The binder covers a patch of β-strands and adjoining loops on a bacterial DUF1830 domain-containing protein, a surface where nonpolar side chains lie among charged ones.

The target sequence is MSLGCCSYRNDDDRMVILRCFGSDGFYLERVIFPFEVLNFVAPPEAEVEIWSHSIGSPELVATHPIRELVAPEPAELVNSN

The starting design, a helical minibinder of 71 residues, is LMRRVREALDEISEIFQELHRRGIYSEELDDARFELMDAVYDFRKGKISGGELLEVLNYTMEKIEEWKRQQ

Co-folded model of the target and the binder:
């Protein structure tokens, strides 16, 4: 099993719940404060769900495959442009 | 106060990670977590006081402890 560094930024002024599902029973659940970044580790095949609370019920507001959240190192982002 | 809110929410998250492994779900803790999250939003918007947020936090902590004692 290989775990990679990932990050997700909550761009909303509400807290959200991050749920991450991987193989072999990998599961992570965290609450992310408004405008904060969560740094975490996950296997490369995992999928992330972002949940918010809207008008009395939880709402799935986004899904991301983990490859979109691999912590983009500054060298790759800077070098690409 | 926000440090204590963060700690309570993190504790609930750790509980749900354990429960997921066992296929168990606690609606009471999920409800308490969302109520605290809503209270934080209201506090940041000035709709409730810090004292009111503290009351919600204390309630959430009581639900956490109740759940632990029932396990």
């Amino acid at each position: 099993m290989s775990l990679g560094c990932c990050s997700y930024r909550n761009d909303d002024d509400r807290m959200v719940i991050l749920r991450c599902f991987g193989s072999d029973g990998f599961y992570l659940e965290r609450v992310i404060f408004p405008f904060e970044v969560l740094n975490f580790v996950a296997p490369p095949e995992a999928e992330v769900e972002i949940w918010s609370h809207s008008i009395g019920s939880p709402e799935l507001v986004a899904t991301h495959p983990i490859r979109e959240l691999v912590a983009p190192e500054p060298a790759e982002l800077v070098n690409s442009n | 106060l926000m440090r204590r809110v963060r700690e309570a929410l993190d504790e609930i998250s750790e509980i749900f990670q354990e429960l997921h492994r066992r296929g168990i779900y606690s609606e009471e803790l999920d409800d308490a977590r969302f109520e605290l999250m809503d209270a934080v939003y209201d506090f940041r918007k000035g709709k409730i006081s810090g004292g009111e947020l503290l009351e919600v936090l204390n309630y959430t902590m009581e639900k956490i402890e109740e759940w632990k004692r029932q396990q």

All structures and outcomes here are computed rather than measured, so every effect on binding is a prediction.

At the outset, binder helix 1 lies along target Y27, L28, E29, V31 and F33, while helix 2 covers target D13, R14, M15, I17, H53 and P58. Each round makes replacements in the binder and compares the result with the template, the best design so far.

Round 1 makes R33F and M37I in helix 2, and the variant underperforms in silico. The phenylalanine keeps arginine's contact with target I17 and adds V31, but forfeits the salt bridge to E29. Isoleucine 37 touches target M15 but no longer I17. Either loss could outweigh the new packing.

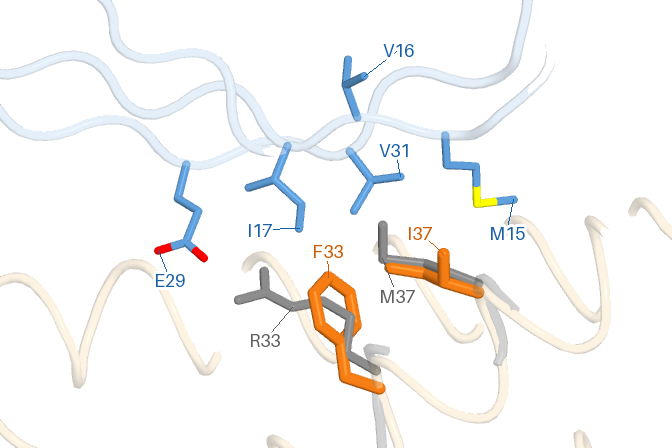
R33F and M37I near target M15, V16, I17, E29 and V31, with old side chains gray, new ones orange and target residues blue. Only one of the repeated predictions is pictured each time, with dashes for its possible hydrogen bonds; the text counts only contacts that most of the models share.

Round 2 pairs Q17M in helix 1 with F34W in helix 2, and outperforms the template in silico. Methionine stays against target Y27, L28 and E29, without glutamine's hydrogen bond to the E29 backbone. Tryptophan retains target I17, H53 and P58 and extends to W51 and S52, while binder M37 gains target V31. The broader ring is a plausible cause, though it is not tested alone. Both replacements are carried forward.

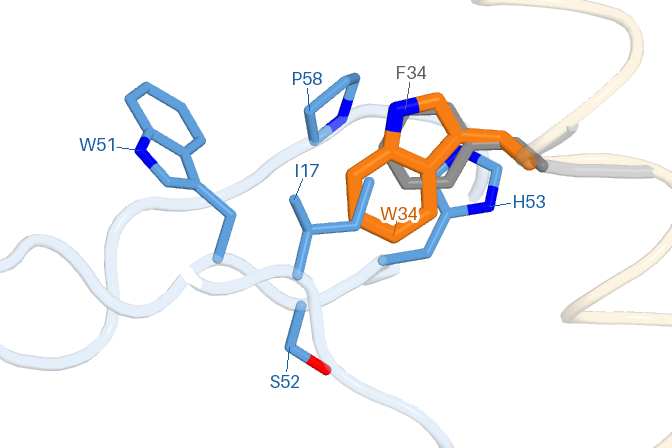
F34W among target I17, W51, S52, H53 and P58.

With R33Q and L54E, round 3 underperforms in silico. Glutamine still rests on target I17, but the salt bridge to E29 is gone. Position 54, in helix 3, has no lasting target contact before or after, so any cost there may come from placing a charge in the binder's own fold.

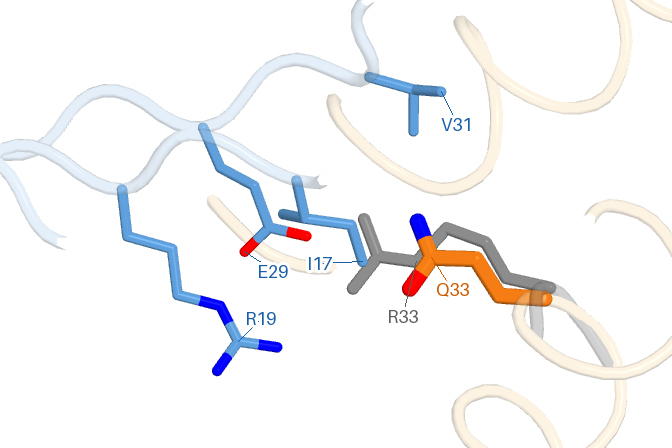
R33Q beside target I17, R19, E29 and V31.

Round 4 combines V5W in helix 1 with R33H, M37V and V40T in helix 2, and underperforms by a wide margin in silico. In the template, V5 grazes target M15 and F33, R33 pairs with target E29, and M37 and V40 together cover target M15, V16, I17 and V31. The variant cannot be placed reliably on the target, so the idea that shorter or more polar side chains uncover this patch remains a conjecture.

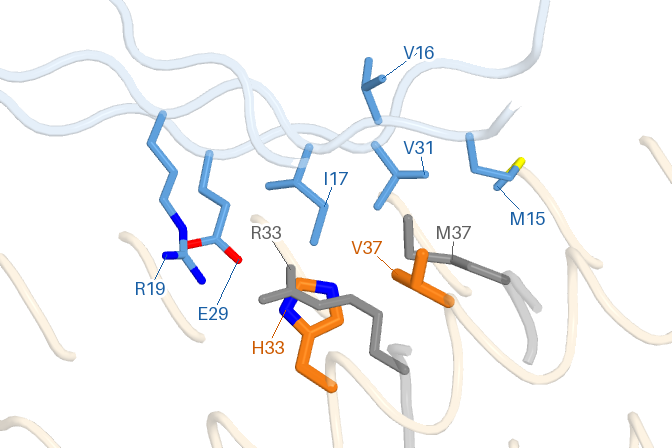
M37V and R33H with target M15, V16, I17, R19, E29 and V31.

S13W in helix 1 and W34D follow in round 5, which also underperforms severely in silico. Again no dependable arrangement of the complex emerges. Aspartate is presumably a poor substitute for a ring spread between target I17 and P58, and tryptophan may crowd the site where serine only brushes target E29, R30 and V31.

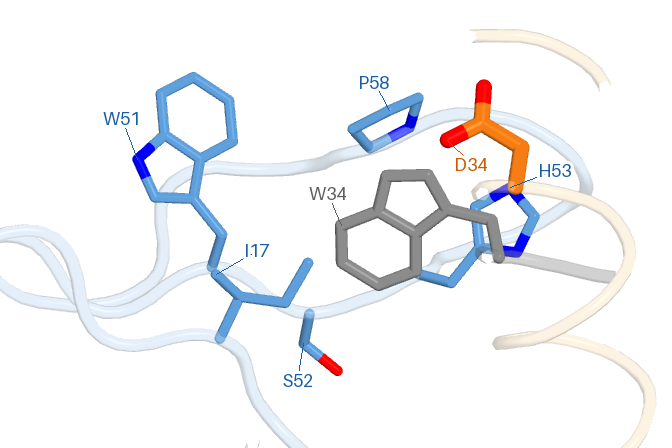
W34D, laid onto the earlier design's pose, with target I17, W51, S52, H53 and P58.

Round 6 introduces V5Y, R6L and H20I in helix 1 and K45H in helix 2, and greatly underperforms in silico. Tyrosine 5 settles on target M15 and F33, and isoleucine 20 keeps target Y27. However, leucine 6 loses the salt bridge to target E36, and histidine 45 offers target D13 a hydrogen bond in place of a salt bridge. The added packing seems not to repay the lost charge pairs.

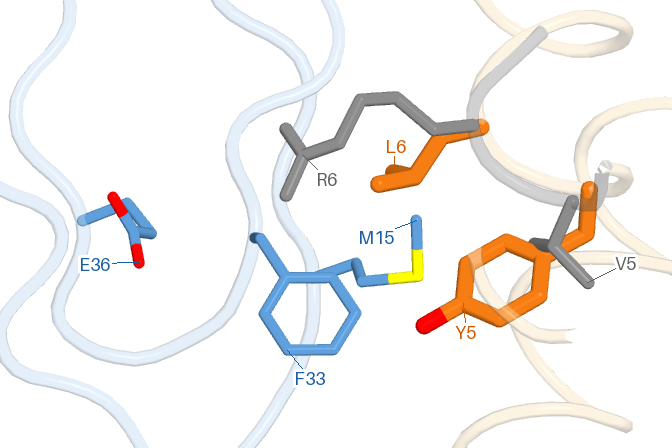
R6L and V5Y near target M15, F33 and E36.

In round 7, the design bearing F16Q in helix 1 and R44N in helix 2 outperforms in silico. Glutamine lies against target E29 as phenylalanine does, while asparagine gives up arginine's contact with target P34. The visible gain is indirect: Y25, in a binder loop, now hydrogen-bonds to target R19 and E29. A smaller, polar neighbour may give this tyrosine access to the charged pair. The variant becomes the template.

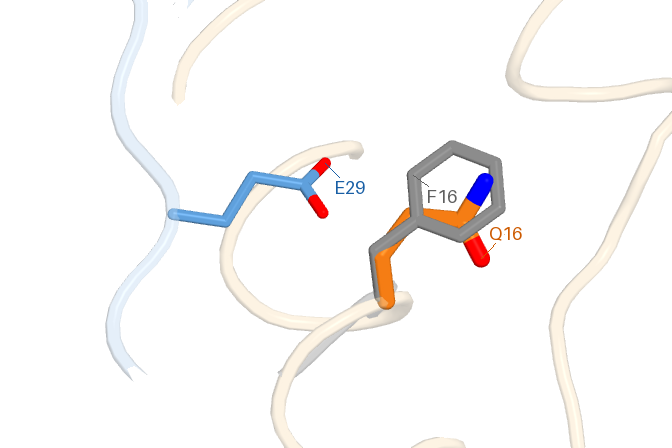
F16Q beside target E29.

Round 8 tries D10L, S13E, R33E and W34Y, and underperforms in silico. Along helix 1, the salt bridge to target R30 passes from position 10 to glutamate 13, which also hydrogen-bonds to the target V31 backbone. But glutamate 33 faces the like charge of target E29, and tyrosine 34 falls short of target W51 and S52. Repulsion and reduced coverage may mask any benefit at 13.

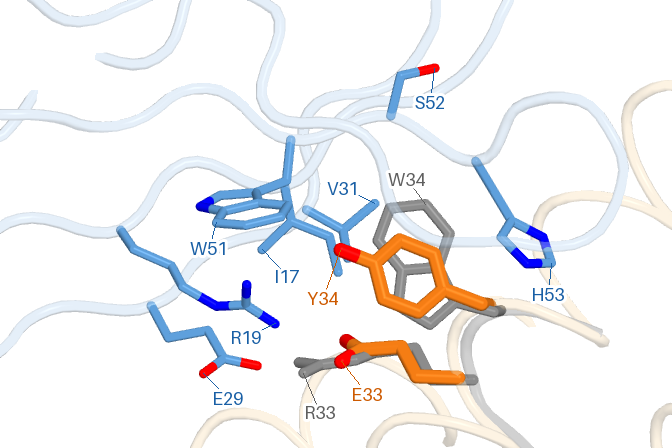
W34Y and R33E with target I17, R19, E29, V31, W51, S52 and H53.

The M17Q and Y25F variant of round 9 underperforms in silico. Glutamine hydrogen-bonds to target R30 and the E29 backbone, yet binder D10 loses its salt bridge to that arginine. Phenylalanine, lacking tyrosine's hydroxyl, surrenders the hydrogen bonds to target R19 and E29. This suggests that the hydroxyl matters, although the replacements cannot be judged separately.

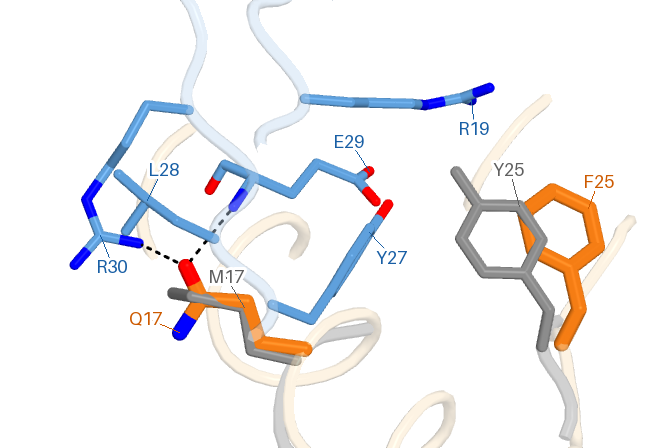
M17Q and Y25F near target R19, Y27, L28, E29 and R30.

Round 10 brings S13R, M17V, Y25N and D30R, and the result underperforms heavily in silico. Arginine 13 sets a positive charge beside target R30, and arginine 30, in helix 2, removes a salt bridge to target R19. Valine 17 no longer reaches target Y27 and L28, and asparagine 25 disengages. Mismatched charge and insufficient reach probably add together.

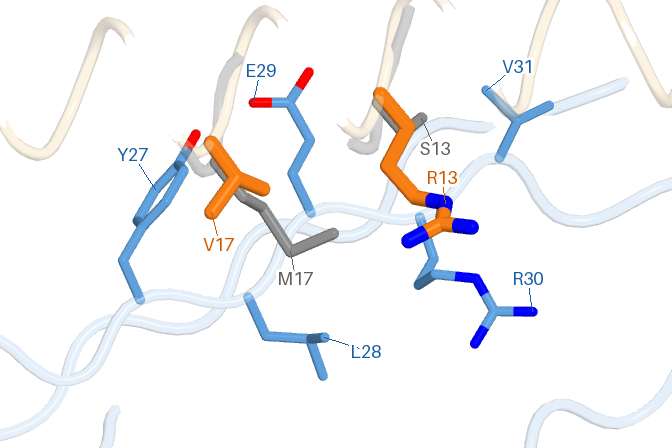
M17V and S13R along target Y27, L28, E29, R30 and V31.

Round 11, with H20V and R33L, underperforms in silico. Valine preserves the contact with target Y27, and leucine those with target I17 and V31. Target E29, however, loses its salt bridge and its packing against binder Q16 and Y25, and now has binder D30 close by. The target carboxylate appears poorly accommodated without a polar partner at 33.

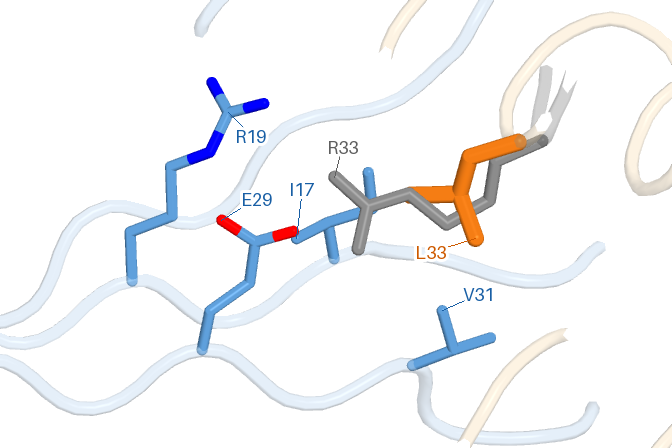
R33L with target I17, R19, E29 and V31.

L9D in helix 1 joins W34M in round 12, which underperforms sharply in silico. Leucine 9 spans target M15, V31 and F33, whereas aspartate keeps only V31. Methionine 34 touches target H53, S57 and P58 but leaves I17, W51 and S52. A charge on a nonpolar patch and the loss of a flat ring are both likely burdens.

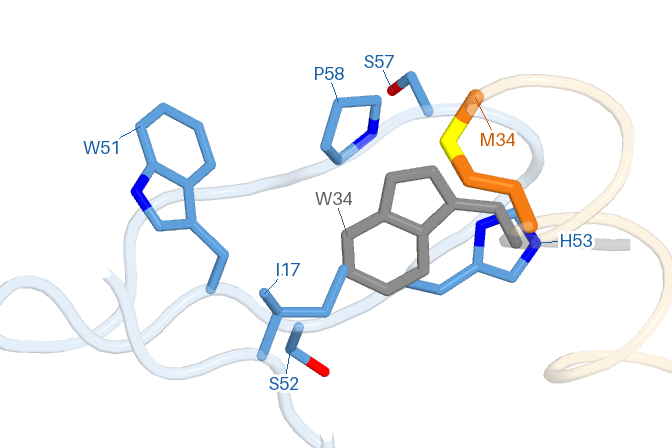
W34M among target I17, W51, S52, H53, S57 and P58.

Round 13 makes D30T and Y41G in helix 2 and underperforms in silico. Neither new residue holds a target contact, so the salt bridge to target R19 and the packing on target D13 and R14 disappear together. Glycine may also loosen the helix.

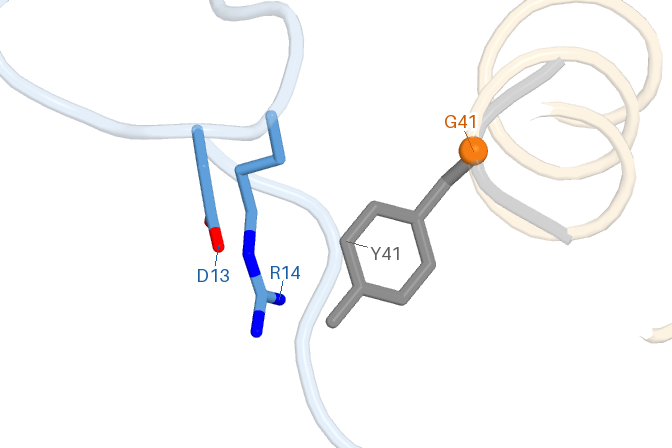
Y41G beside target D13 and R14.

For round 14 the replacements are D10A, Y25N, R33F and Y41H, and the design underperforms by a large margin in silico. Histidine 41 keeps tyrosine's packing and adds a hydrogen bond to the target D13 backbone. The others remove salt bridges to target R30 and E29 and hydrogen bonds to target R19 and E29, which likely leaves this charged cluster short of partners.

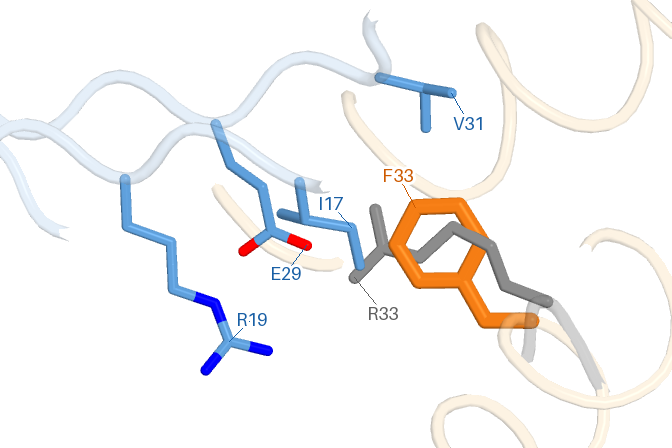
R33F near target I17, R19, E29 and V31.

Round 15 installs Q16N and W34N, and underperforms in silico. Asparagine 16 gains a hydrogen bond to target E29, but binder Y25 loses its hold on target R19 and E29. Asparagine 34 hydrogen-bonds to target H53 while abandoning the rest of tryptophan's footprint. The new bonds apparently do not compensate.

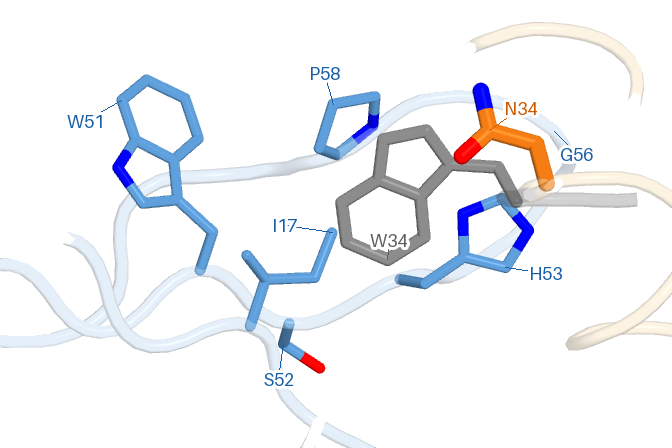
W34N with target I17, W51, S52, H53, G56 and P58.

Carrying W34I and Y41E, the variant of round 16 strongly underperforms in silico. Isoleucine retains only target H53 and P58, and glutamate trades tyrosine's packing for a salt bridge to target R14. Binder L9 also leaves target M15, and binder R33 leaves target I17, suggesting a wider loss of fit.

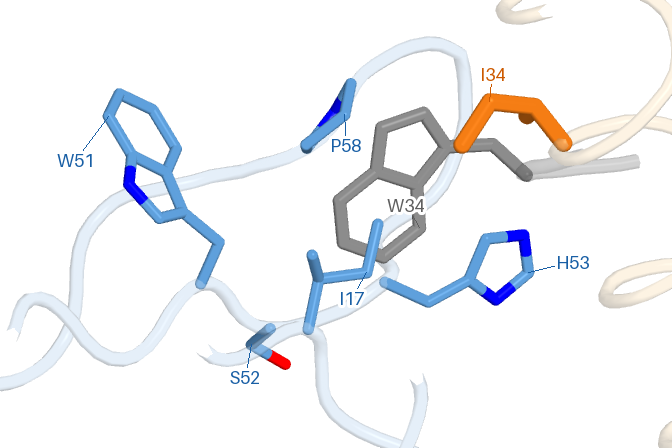
W34I among target I17, W51, S52, H53 and P58.

Round 17 combines M2G, S13N, R33Q and N44R, and outperforms the template in silico. Where serine makes only glancing contact, asparagine 13 lies against target E29 and R30 and hydrogen-bonds to E29 and the V31 backbone. Glutamine 33 keeps target I17 and V31, exchanges the E29 salt bridge for a hydrogen bond, and removes a positive charge from beside target R19. Positions 2 and 44 make no steady contact before or after. Since R33Q also appears in the underperforming round 3, its value may depend on its neighbours, or the accompanying replacements may decide both outcomes. All four are kept.

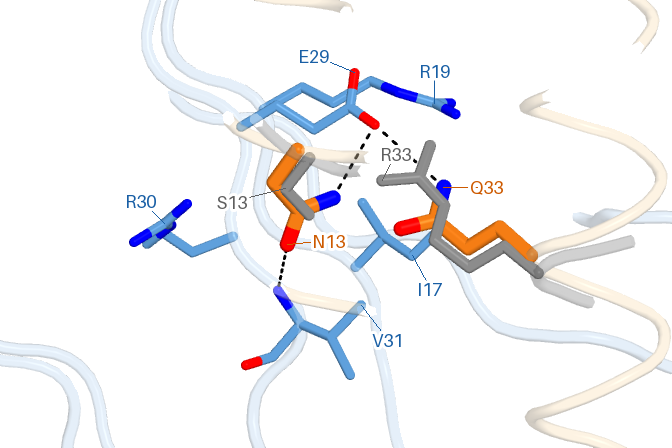
R33Q and S13N with target I17, R19, E29, R30 and V31.

Round 18 tests N13W and V40L, and underperforms drastically in silico. No trustworthy placement on the target is found. Tryptophan probably cannot reproduce asparagine's close fit to target E29, R30 and V31, which would agree with round 5, but leucine may also disturb valine's site on target M15.

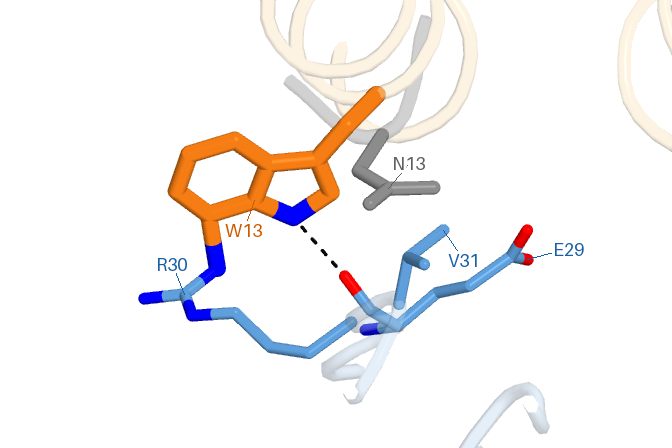
N13W beside target E29, R30 and V31.

The best design overall is that of round 17, which far outperforms the start in silico. It carries M2G, S13N, F16Q, Q17M, R33Q and F34W, with position 44 back to arginine, and its interface is predicted with confidence.

Its sequence is LGRRVREALDEINEIQMELHRRGIYSEELDDAQWELMDAVYDFRKGKISGGELLEVLNYTMEKIEEWKRQQ

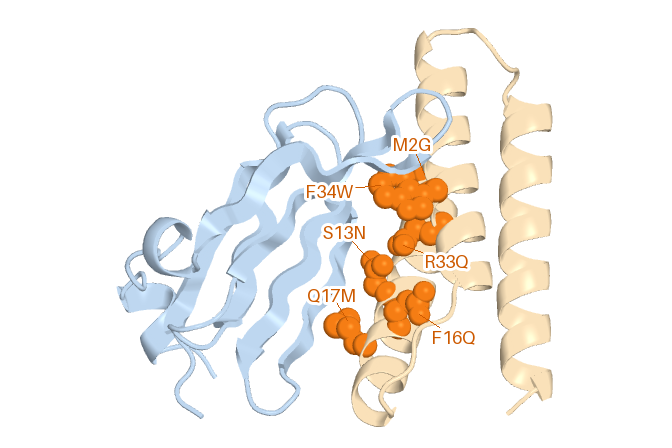
The whole final complex, with the target pale blue, the binder pale orange and side chains that differ from the start as orange spheres.

Against this target, the predictions favor broad nonpolar coverage beside a closely fitted polar network, although every round changes several residues and individual roles are inferred. Tryptophan is preferred at binder position 34, where it spans target I17, W51, S52, H53 and P58. Leucine at 9, methionine at 37 and valine at 40 cover the patch around target M15, methionine at 17 covers target Y27 and L28, and tyrosine at 41 rests on target D13 and R14.

Around target E29, the favored partners are hydrogen-bonding side chains: asparagine at 13, tyrosine at 25 and glutamine at 33, with glutamine at 16 packed alongside. Complementary charges complete the modelled interface, with binder R6, E14, D30, D38 and K45 meeting target E36, R30, R19, R14 and D13, respectively. The predictions disfavor designs with smaller residues at 34, tryptophan at 13, a charge at 9, nonpolar or acidic residues at 33, or no tyrosine at 25. They also suggest that a new hydrogen bond or salt bridge seldom repays the loss of broad packing.